# Design review: an antibody Fv against a Nitrososphaera viennensis protein

## The starting interface

The starting design was an antibody Fv modelled against the Activator of Hsp90 ATPase homologue 1/2-like C-terminal domain-containing protein of Nitrososphaera viennensis. It sat over a loop and the neighbouring strands, reaching across to a helix.

Target: MTETIEKSIVINAPQAAVFKALTSENDLTHWFPNQVKLEPRAGGAVEFRFLRADGTVDHRVVGKVLEIIPDRKFSMSWKNTSDPDFPDTTVTWTLEPAAGGKTLVTVVHTGLKGKWAKDVNEGWSYFTVQLADYCKNSTKEIRKTIVIDAPHELVFSM

Starting Fv: VH: QVQLLQGGAGLLKPSETLSLTCAVYGGSVEVFYFSWIRQPPGKGLEWIGEIKSRTRAKYNPSLESRISISVDTSKNQVFLRVRFVTAADTAVYFCSGIPSAFGPFYGKMIWGQGTMVTVSS VL: DIVMTQSPLSLPVTPGEPASISCRSSQSLLDSFGDNYLVWYLQKPGQAPHLLIYLAKYRASGVPGRFSGSGSGTDFTLKISRVEVEDVGVYYCMQNLDGVYTFGQGTKLEIK

Predicted complex (target, then binder):
């Protein structure tokens, strides 16, 4: 019997910024794995490494990109190879517009067994908040930088 | 703040079983990896083994036949047992903890205060 | 077992001067991400060890900038750019590749 975990959160950032945070190696290492290899195209390889404080690998996740739709969807297979008994699973992120130019983000993790479901559920609760904080802060920094670096023409976005 | 407090008997006779505890305060035993490390007097460090709650312990192969490491979630404690002790098991025994990387605890490695164990004649 | 060999085993130093400790492993500690699974610990007198360096080169949280690690494969070095009196103790390298961990013999750093 498999279990499904679903988390949703409204993020104060546009879909393009959230999508970049999910699919860019440079962005990912600010909120999610410590190390990443990601080819962001269908069939592309994915490897996430979550490191303990001594640099040893806690979770080594290996997978492939199953589906990637710009600004809307990123799906990958997910196998924690640090645990040889971990099942083959699937993680799917979907992005939808929300009020005020925000983004409704949903992550769905399917194929889990009860043995792992509790820890993975707690992990997604934590990391979805980290994603939201990262996207919110990154958007603010970009807007502040643009205003500072354009002395002749004020930024007109708002 | 998470802290580790060690306990257990420190004076044993040959062939007895060494039993040590490592109690977790200010956090849950379930979110850490725990290691046992020992240091004979005047000598270097030796890794004994590692465990995380609900997983199989990993052991130093040279000690594996005589040791067990376990987690008791109801007591929020980690245990080390060493059977059939000899004078070679005389050492200071340390427990240490590292938080799991997939979750809300990302802190530094933490250490217990150490327990001197003496195996007499 | 991966054997870890440190040199020197005893290192007397004058405060303010540099110090360097070598660690050699019997097999490569390098992984496919280009990281070396080598840590350095310091055990100050009467204390538990504490982590200084992980993945051969990164300082653990709270470790002063005078400590640095380098090396790859089988040969590693810990450097202290300017030794302070508080740096006395025994320095251990440890490999943490693949589940069974082994320490070097230790290097005792002392003030002359």
């Amino acid at each position: 019997m498999t279990e499904t975990i679903e988390k949703s959160i409204v993020i104060n950032a546009p879909q393009a910024a959230v999508f970049k945070a999910l699919t860019s190696e440079n962005d990912l290492t600010h909120w999610f794995p410590n190390q990443v290899k990601l080819e962001p195209r269908a069939g592309g390889a994915v490897e996430f490494r979550f490191l303990r404080a001594d640099g040893t690998v806690d979770h080594r996740v290996v997978g492939k990109v199953l589906e990637i739709i710009p600004d809307r969807k990123f799906s990958m297979s997910w196998k924690n190879t640090s645990d040889p008994d971990f099942p083959d699973t699937t993680v799917t992120w979907t992005l939808e517009p929300a009020a005020g130019g925000k983004t409704l983000v949903t992550v769905v993790h399917t194929g889990l067994k009860g043995k792992w479901a509790k820890d993975v559920n707690e992990g997604w609760s934590y990391f979805t908040v980290q994603l939201a904080d990262y996207c919110k802060n990154s958007t603010k920094e970009i807007r502040k930088t643009i205003v500072i670096d354009a002395p002749h023409e004020l930024v007109f976005s708002m | 703040q998470v802290q580790l407090l060690q306990g257990g008997a420190g004076l044993l006779k040959p062939s007895e079983t060494l039993s040590l505890t490592c109690a977790v305060y200010g956090g849950s035993v379930e979110v850490f990896y725990f290691s046992w490390i020992r240091q004979p007097p005047g000598k270097g460090l030796e890794w004994i083994g590692e465990i995380k709650s609900r997983t199989r312990a990993k052991y130093n192969p040279s000690l594996e036949s005589r040791i067990s490491i376990s987690v008791d979630t109801s007591k929020n404690q980690v245990f080390l047992r060493v059977r059939f002790v000899t004078a070679a098991d005389t050492a200071v025994y340390f427990c240490s903890g590292i938080p799991s990387a997939f979750g809300p605890f990302y802190g530094k490695m933490i250490w217990g205060q150490g327990t001197m164990v003496t195996v007499s004649s | 077992d991966i054997v870890m060999t440190q040199s020197p085993l005893s290192l007397p130093v004058t405060p303010g001067e540099p110090a360097s400790i070598s660690c050699r492993s019997s097999q490569s500690l390098l992984d496919s991400f280009g990281d070396n699974y080598l840590v350095w610990y310091l055990q100050k007198p009467g204390q538990a060890p504490h982590l200084l360096i992980y993945l051969a080169k990164y300082r653990a949280s709270g470790v002063p900038g005078r400590f640095s690690g380098s090396g790859s494969g089988t040969d590693f070095t810990l450097k202290i750019s300017r030794v302070e009196v508080e740096d006395v103790g025994v320095y251990y390298c440890m490999q943490n590749l693949d589940g069974v961990y082994t320490f070097g013999q230790g290097t005792k750093l002392e003030i002359k």

Binder residues carry HC (heavy chain) or LC (light chain), and all others are the target's. Numbering is sequential along each chain, following no antibody scheme. Structures and outcomes alike were computed, not measured, with each swap judged from its predicted interface.

HC Y33 lay against R52 and hydrogen-bonded to D58, while HC E50 formed a salt bridge with R52. HC S100 and the backbones of HC A101 and HC F102 also bonded to D58. HC F102 rested against F50, H59, G123 and F127, and HC P104 against Y126.

HC I98, LC L51, LC Y54, LC L55 and LC N96 lined the target's A53–V57 loop. On the strands, LC F33 covered Q35, V36, K37, E47 and R49, LC D31 paired with R49, and LC D35 hydrogen-bonded to Q35.

## The R52–D58 pair and the strand face

In trial 1, the HC Y33D + HC Y106V variant was predicted to bind far more weakly than the incumbent, the best design so far. The aspartate gave up the tyrosine's packing and hydrogen bond and set a negative charge near D58. The pose shifted, bringing HC K52 to D58 and R52, while HC A101 lost its contacts with F50 and L51 and its bond to D58. Neither residue at HC 106 steadily touched the target, though an indirect effect remained possible.

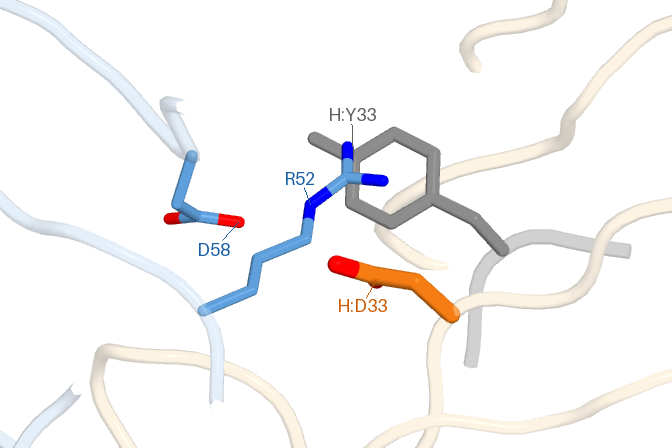
HC Y33D beside target R52 and D58, with the old side chain gray, the new one orange and target residues blue. Throughout, dashed lines are the polar contacts of just the one model drawn; the text counts only contacts that most of the models share.

In trial 2, LC F33D + LC Y54D greatly weakened predicted binding. The variant could not be placed reliably, but the rings it removed had lain against the strand face, including E47, and against D54. Carboxylates there plausibly traded packing for repulsion.

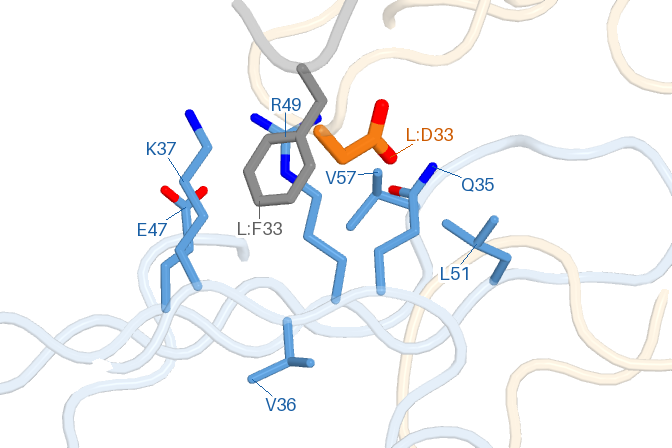
LC F33D, laid onto the earlier pose, with target Q35, V36, K37, E47 and R49.

Following HC Y33E + HC Y106L in trial 3, the modelled complex was far less stable. No dependable pose emerged. Losing the ring against R52 and adding an acid near D58 may have hurt, but HC Y106 had again been replaced too.

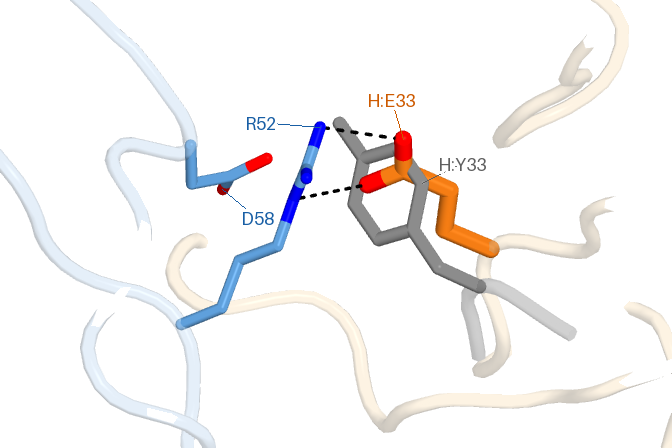
HC Y33E with target R52 and D58.

## CDR-H3 and the light-chain loops

The HC A101V + LC F33S variant of trial 4 was expected to bind far more weakly than the incumbent. Its placement was uncertain. Serine was probably too small to cover the strand face, and the cost of a branched valine beside F50, L51 and D58 could not be separated out.

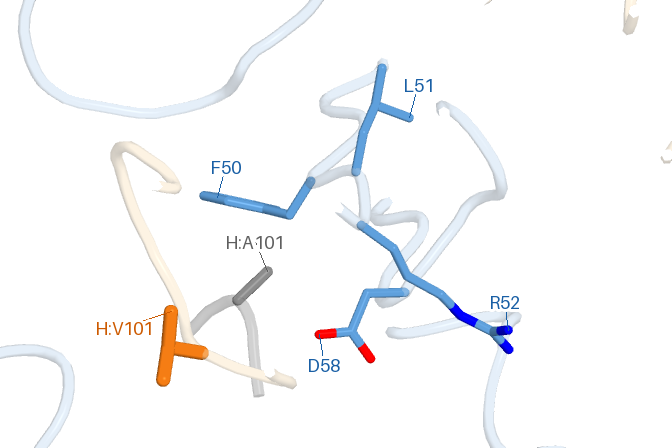
HC A101V with target F50, L51, R52 and D58.

In trial 5, HC F102L + LC N96D sharply weakened computed binding. Again the pose was unresolved. LC N96 had touched T56 and hydrogen-bonded to the D54 backbone, so an aspartate, charged and unable to donate that kind of bond, may have suited this acidic spot poorly. The leucine also removed a ring from beside F50 and F127.

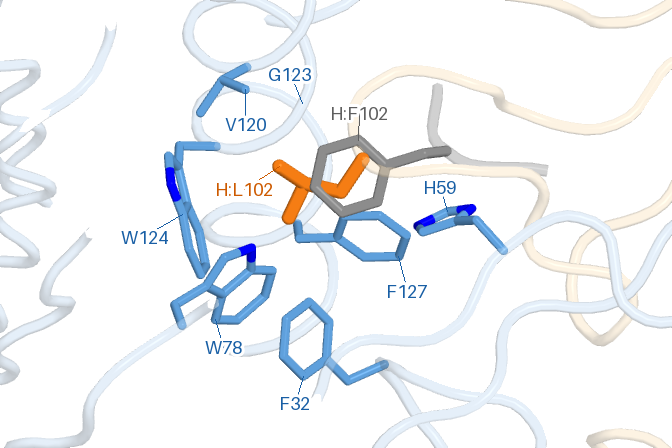
HC F102L with target H59, G123, W124 and F127.

Following HC G103S + LC F33W in trial 6, the predicted complex was more stable, and this variant replaced the starting design as the incumbent. Tryptophan covered the same strand residues as phenylalanine, presumably with more surface. HC G103 had grazed Y126 and F127, whereas the serine made no lasting contact. The pose shifted, and HC A101 lost L51.

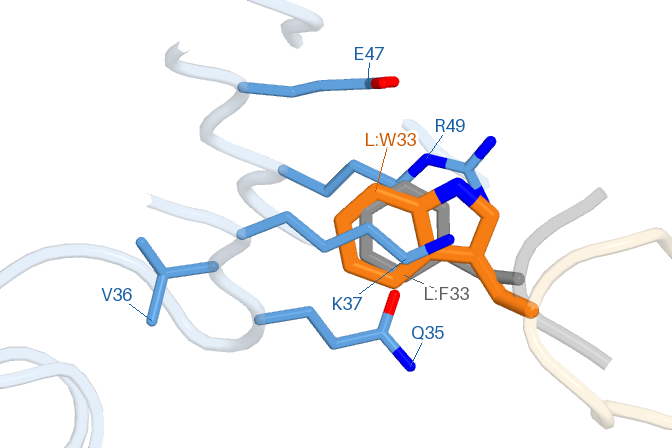
LC F33W with target Q35, V36, K37, E47 and R49.

In trial 7, the HC F102L + LC D35N variant was predicted to bind more strongly than the incumbent, and both swaps were carried forward. Leucine kept the contacts with F50, H59 and F127, and asparagine kept the bond to Q35 while shedding a charge. HC S100 regained its bond to D58 and HC A101 its contact with L51, although LC Y37 left T56. Since HC F102L had also appeared in trial 5, LC N96D became the likelier cause of that loss, though the backgrounds differed.

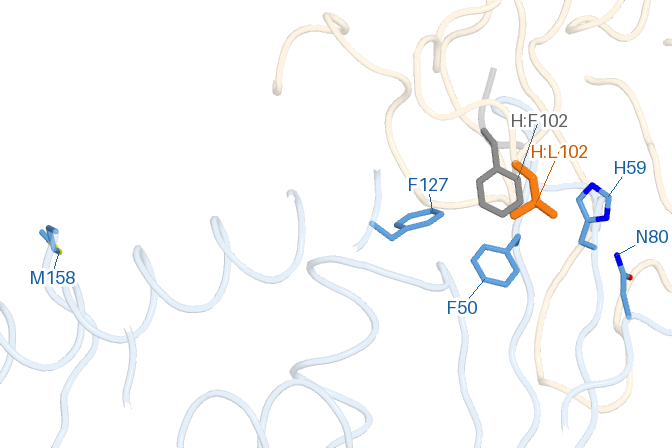
HC F102L with target F50, H59 and F127.

## The target loop and the interface rim

In trial 8, HC I98N + LC Y58N had no appreciable effect on predicted binding, and the incumbent stayed. HC N98 still lay against R52 and replaced packing against D54 with hydrogen bonds to D54 and the A53 backbone. These may only have repaid the cost of taking polar groups out of water. LC 58 had no steady contact either way, and HC A101 lost L51.

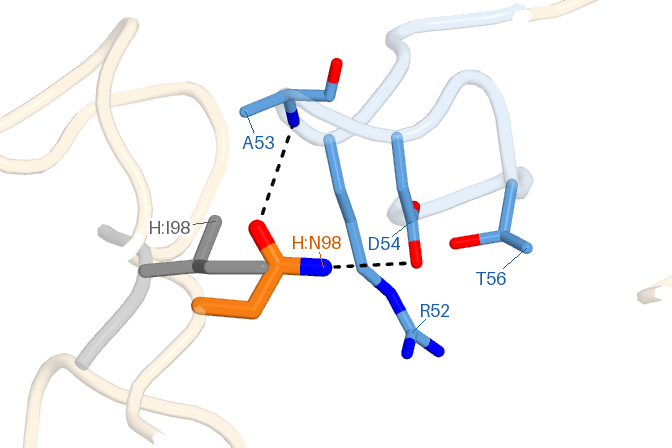
HC I98N with target R52, A53 and D54.

Following HC P104S + LC Y37N in trial 9, the computed complex was less stable. Serine lost the proline's contact with Y126, asparagine lost the tyrosine's glancing contacts with R49 and G55–V57, and HC A101 lost L51. Thinner packing at both sites was a plausible cause.

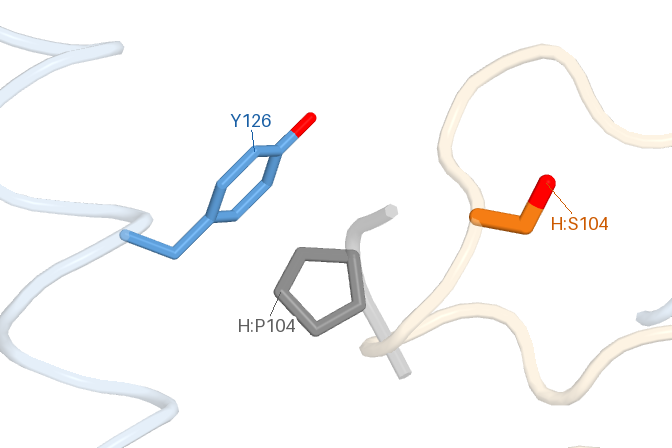
HC P104S with target Y126.

The HC S53V + LC W33F variant of trial 10 was expected to bind more weakly than the incumbent. Phenylalanine reached the same strand residues, LC Y37 gained a hydrogen bond to R49, and LC V39 lost its contact with D54. HC 53 had no steady contact before or after. Together with trial 6, this suggested a preference for the larger ring, although neither trial isolated it.

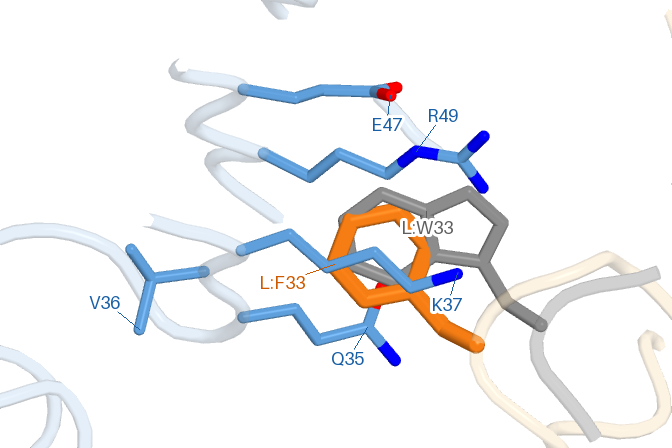
LC W33F with target Q35, V36, K37, E47 and R49.

## The F50–F127 patch

In trial 11, HC A101F + LC Y54F left modelled binding about the same and was not kept. HC F101 retained the backbone bond to D58 and reached H59, F127 and F156, but HC L102 lost F50 and H59 and met Y126. The new ring seemed largely to take over its neighbour's role. LC F54 stayed against D54 and exchanged G55 for V155.

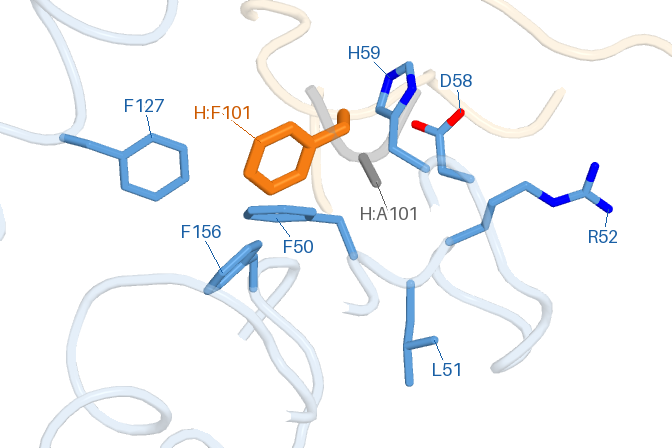
HC A101F with target F50, D58, H59, F127 and F156.

Following HC A101K + HC L102M in trial 12, the predicted complex was about as stable, so the incumbent stood. Lysine kept F50 and the backbone bond to D58, while methionine lay against G123 and F127, away from F50 and H59. A bond made through the backbone may explain why such different side chains could fit at HC 101.

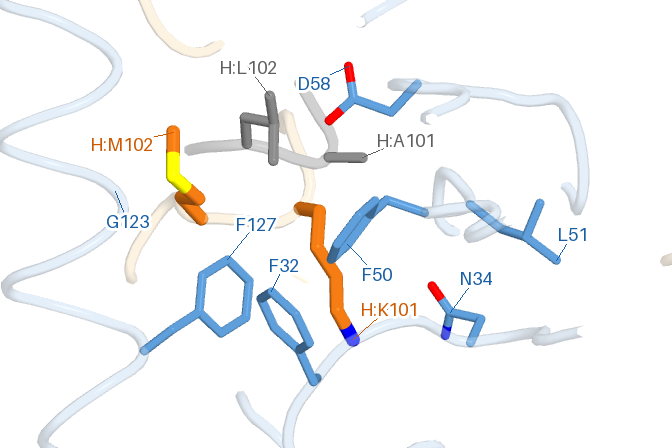
HC A101K + HC L102M with target F50, D58, G123 and F127.

## The salt bridges to R49 and R52

In trial 13, the LC D31I + LC S32G variant was predicted to bind far more weakly than the incumbent. It yielded no trustworthy pose. Isoleucine could not replace the salt bridge to R49, probably the larger loss because LC S32 had only brushed K37, though glycine may also have loosened the binder loop.

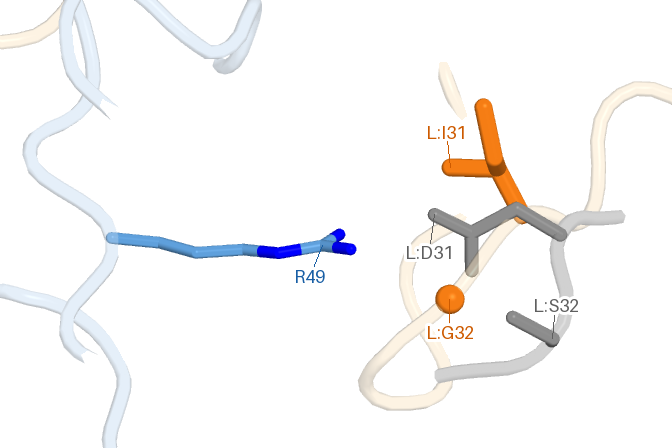
LC D31I + LC S32G, laid onto the earlier pose, with target R49.

In trial 14, HC Y33D + LC Y54S made little difference to computed binding and was not adopted. In a shifted pose, HC D33 formed a salt bridge with R52 while HC E50 lost its own. Like charges sat close, HC D33 near D58 and HC K52 near R52. LC S54 kept contact with D54 and bonded to the A53 backbone. HC Y33D was thus tolerable here, suggesting that the losses in trials 1 and 3 involved HC Y106 or the earlier background.

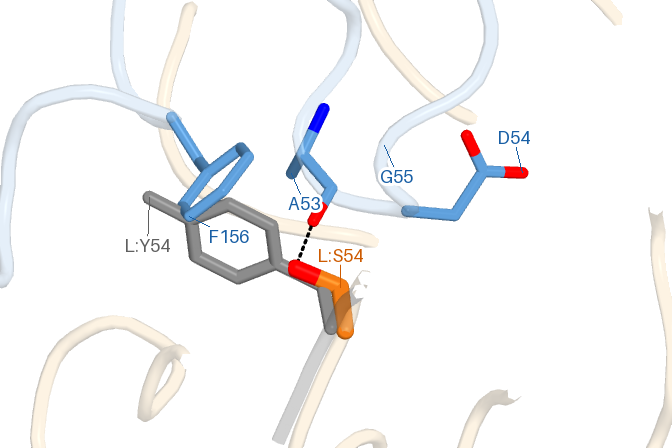
LC Y54S with target A53, D54 and G55.

## The CDR-H3 tip and target D54

Following HC L102Q + HC P104T in trial 15, the modelled complex was about equally stable, and the incumbent remained. Glutamine lost the leucine's contacts with F50, H59 and F127, threonine only skimmed Y126, and HC A101 lost L51. The contacts did not explain why this cost so little.

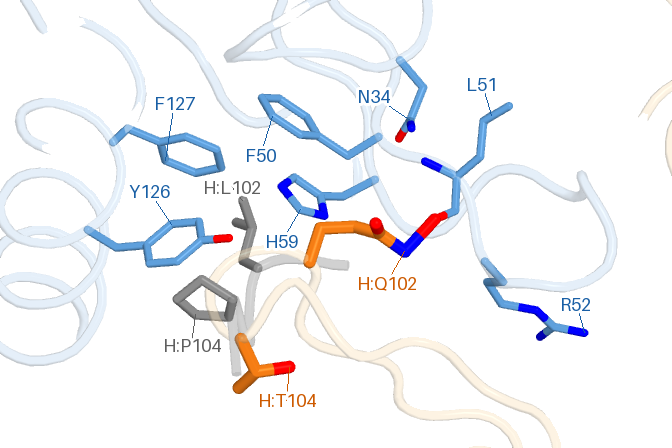
HC L102Q + HC P104T with target F50, H59, Y126 and F127.

The HC L102Y + LC V39K variant of trial 16 was expected to bind more weakly than the incumbent. Tyrosine kept H59 but lost F50 and F127. Lysine added a salt bridge to D54 and a hydrogen bond to T56, while LC N96 moved its bond from the D54 backbone to T56. Crowding or partial burial of the lysine may have outweighed the new pairing.

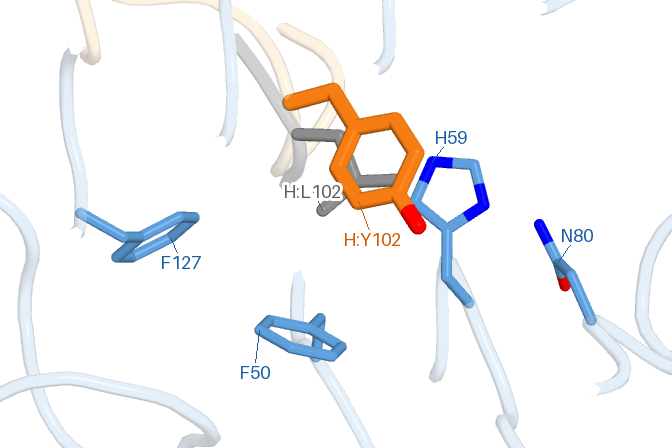
HC L102Y with target F50, H59 and F127.

## What the target wants

The best design came from trial 7 and carried HC F102L + HC G103S + LC F33W + LC D35N. It was predicted to bind far better than the start, with moderate confidence in its modelled interface.

Final Fv: VH: QVQLLQGGAGLLKPSETLSLTCAVYGGSVEVFYFSWIRQPPGKGLEWIGEIKSRTRAKYNPSLESRISISVDTSKNQVFLRVRFVTAADTAVYFCSGIPSALSPFYGKMIWGQGTMVTVSS VL: DIVMTQSPLSLPVTPGEPASISCRSSQSLLDSWGNNYLVWYLQKPGQAPHLLIYLAKYRASGVPGRFSGSGSGTDFTLKISRVEVEDVGVYYCMQNLDGVYTFGQGTKLEIK

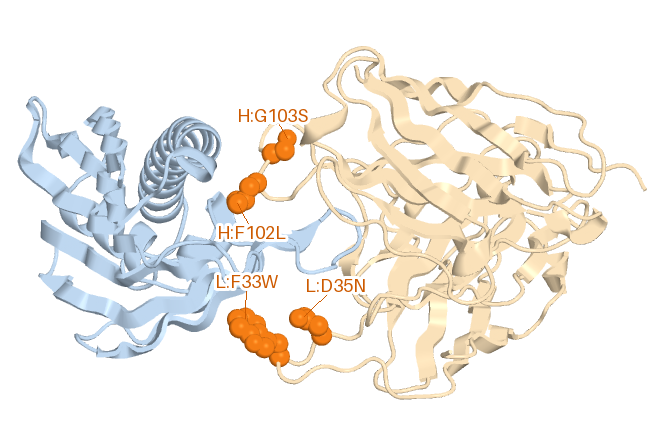
The final complex, with the target pale blue, the binder pale orange and side chains that differ from the start as orange spheres.

The predictions favored a broad aromatic at LC 33, preferably tryptophan, over the strand face, flanked by aspartate at LC 31 for R49 and asparagine at LC 35 for Q35. They also favored keeping LC N96 against the D54 backbone.

The best model held R52 and D58 through HC Y33, HC E50, HC S100 and the backbone of HC A101, with HC L102 on the F50–F127 patch and HC P104 against Y126. Several alternatives at HC 33, HC 98, HC 101, HC 102, HC 104 and LC 54 were tolerated without predicted gain.

Because every swap came paired, the cautions were provisional. The predictions argued against small or acidic residues at LC 33, loss of the acid at LC 31, a new acid at LC 96, lysine at LC 39 together with tyrosine at HC 102, and casual replacement of HC Y106 or LC Y37, despite their sparse contacts.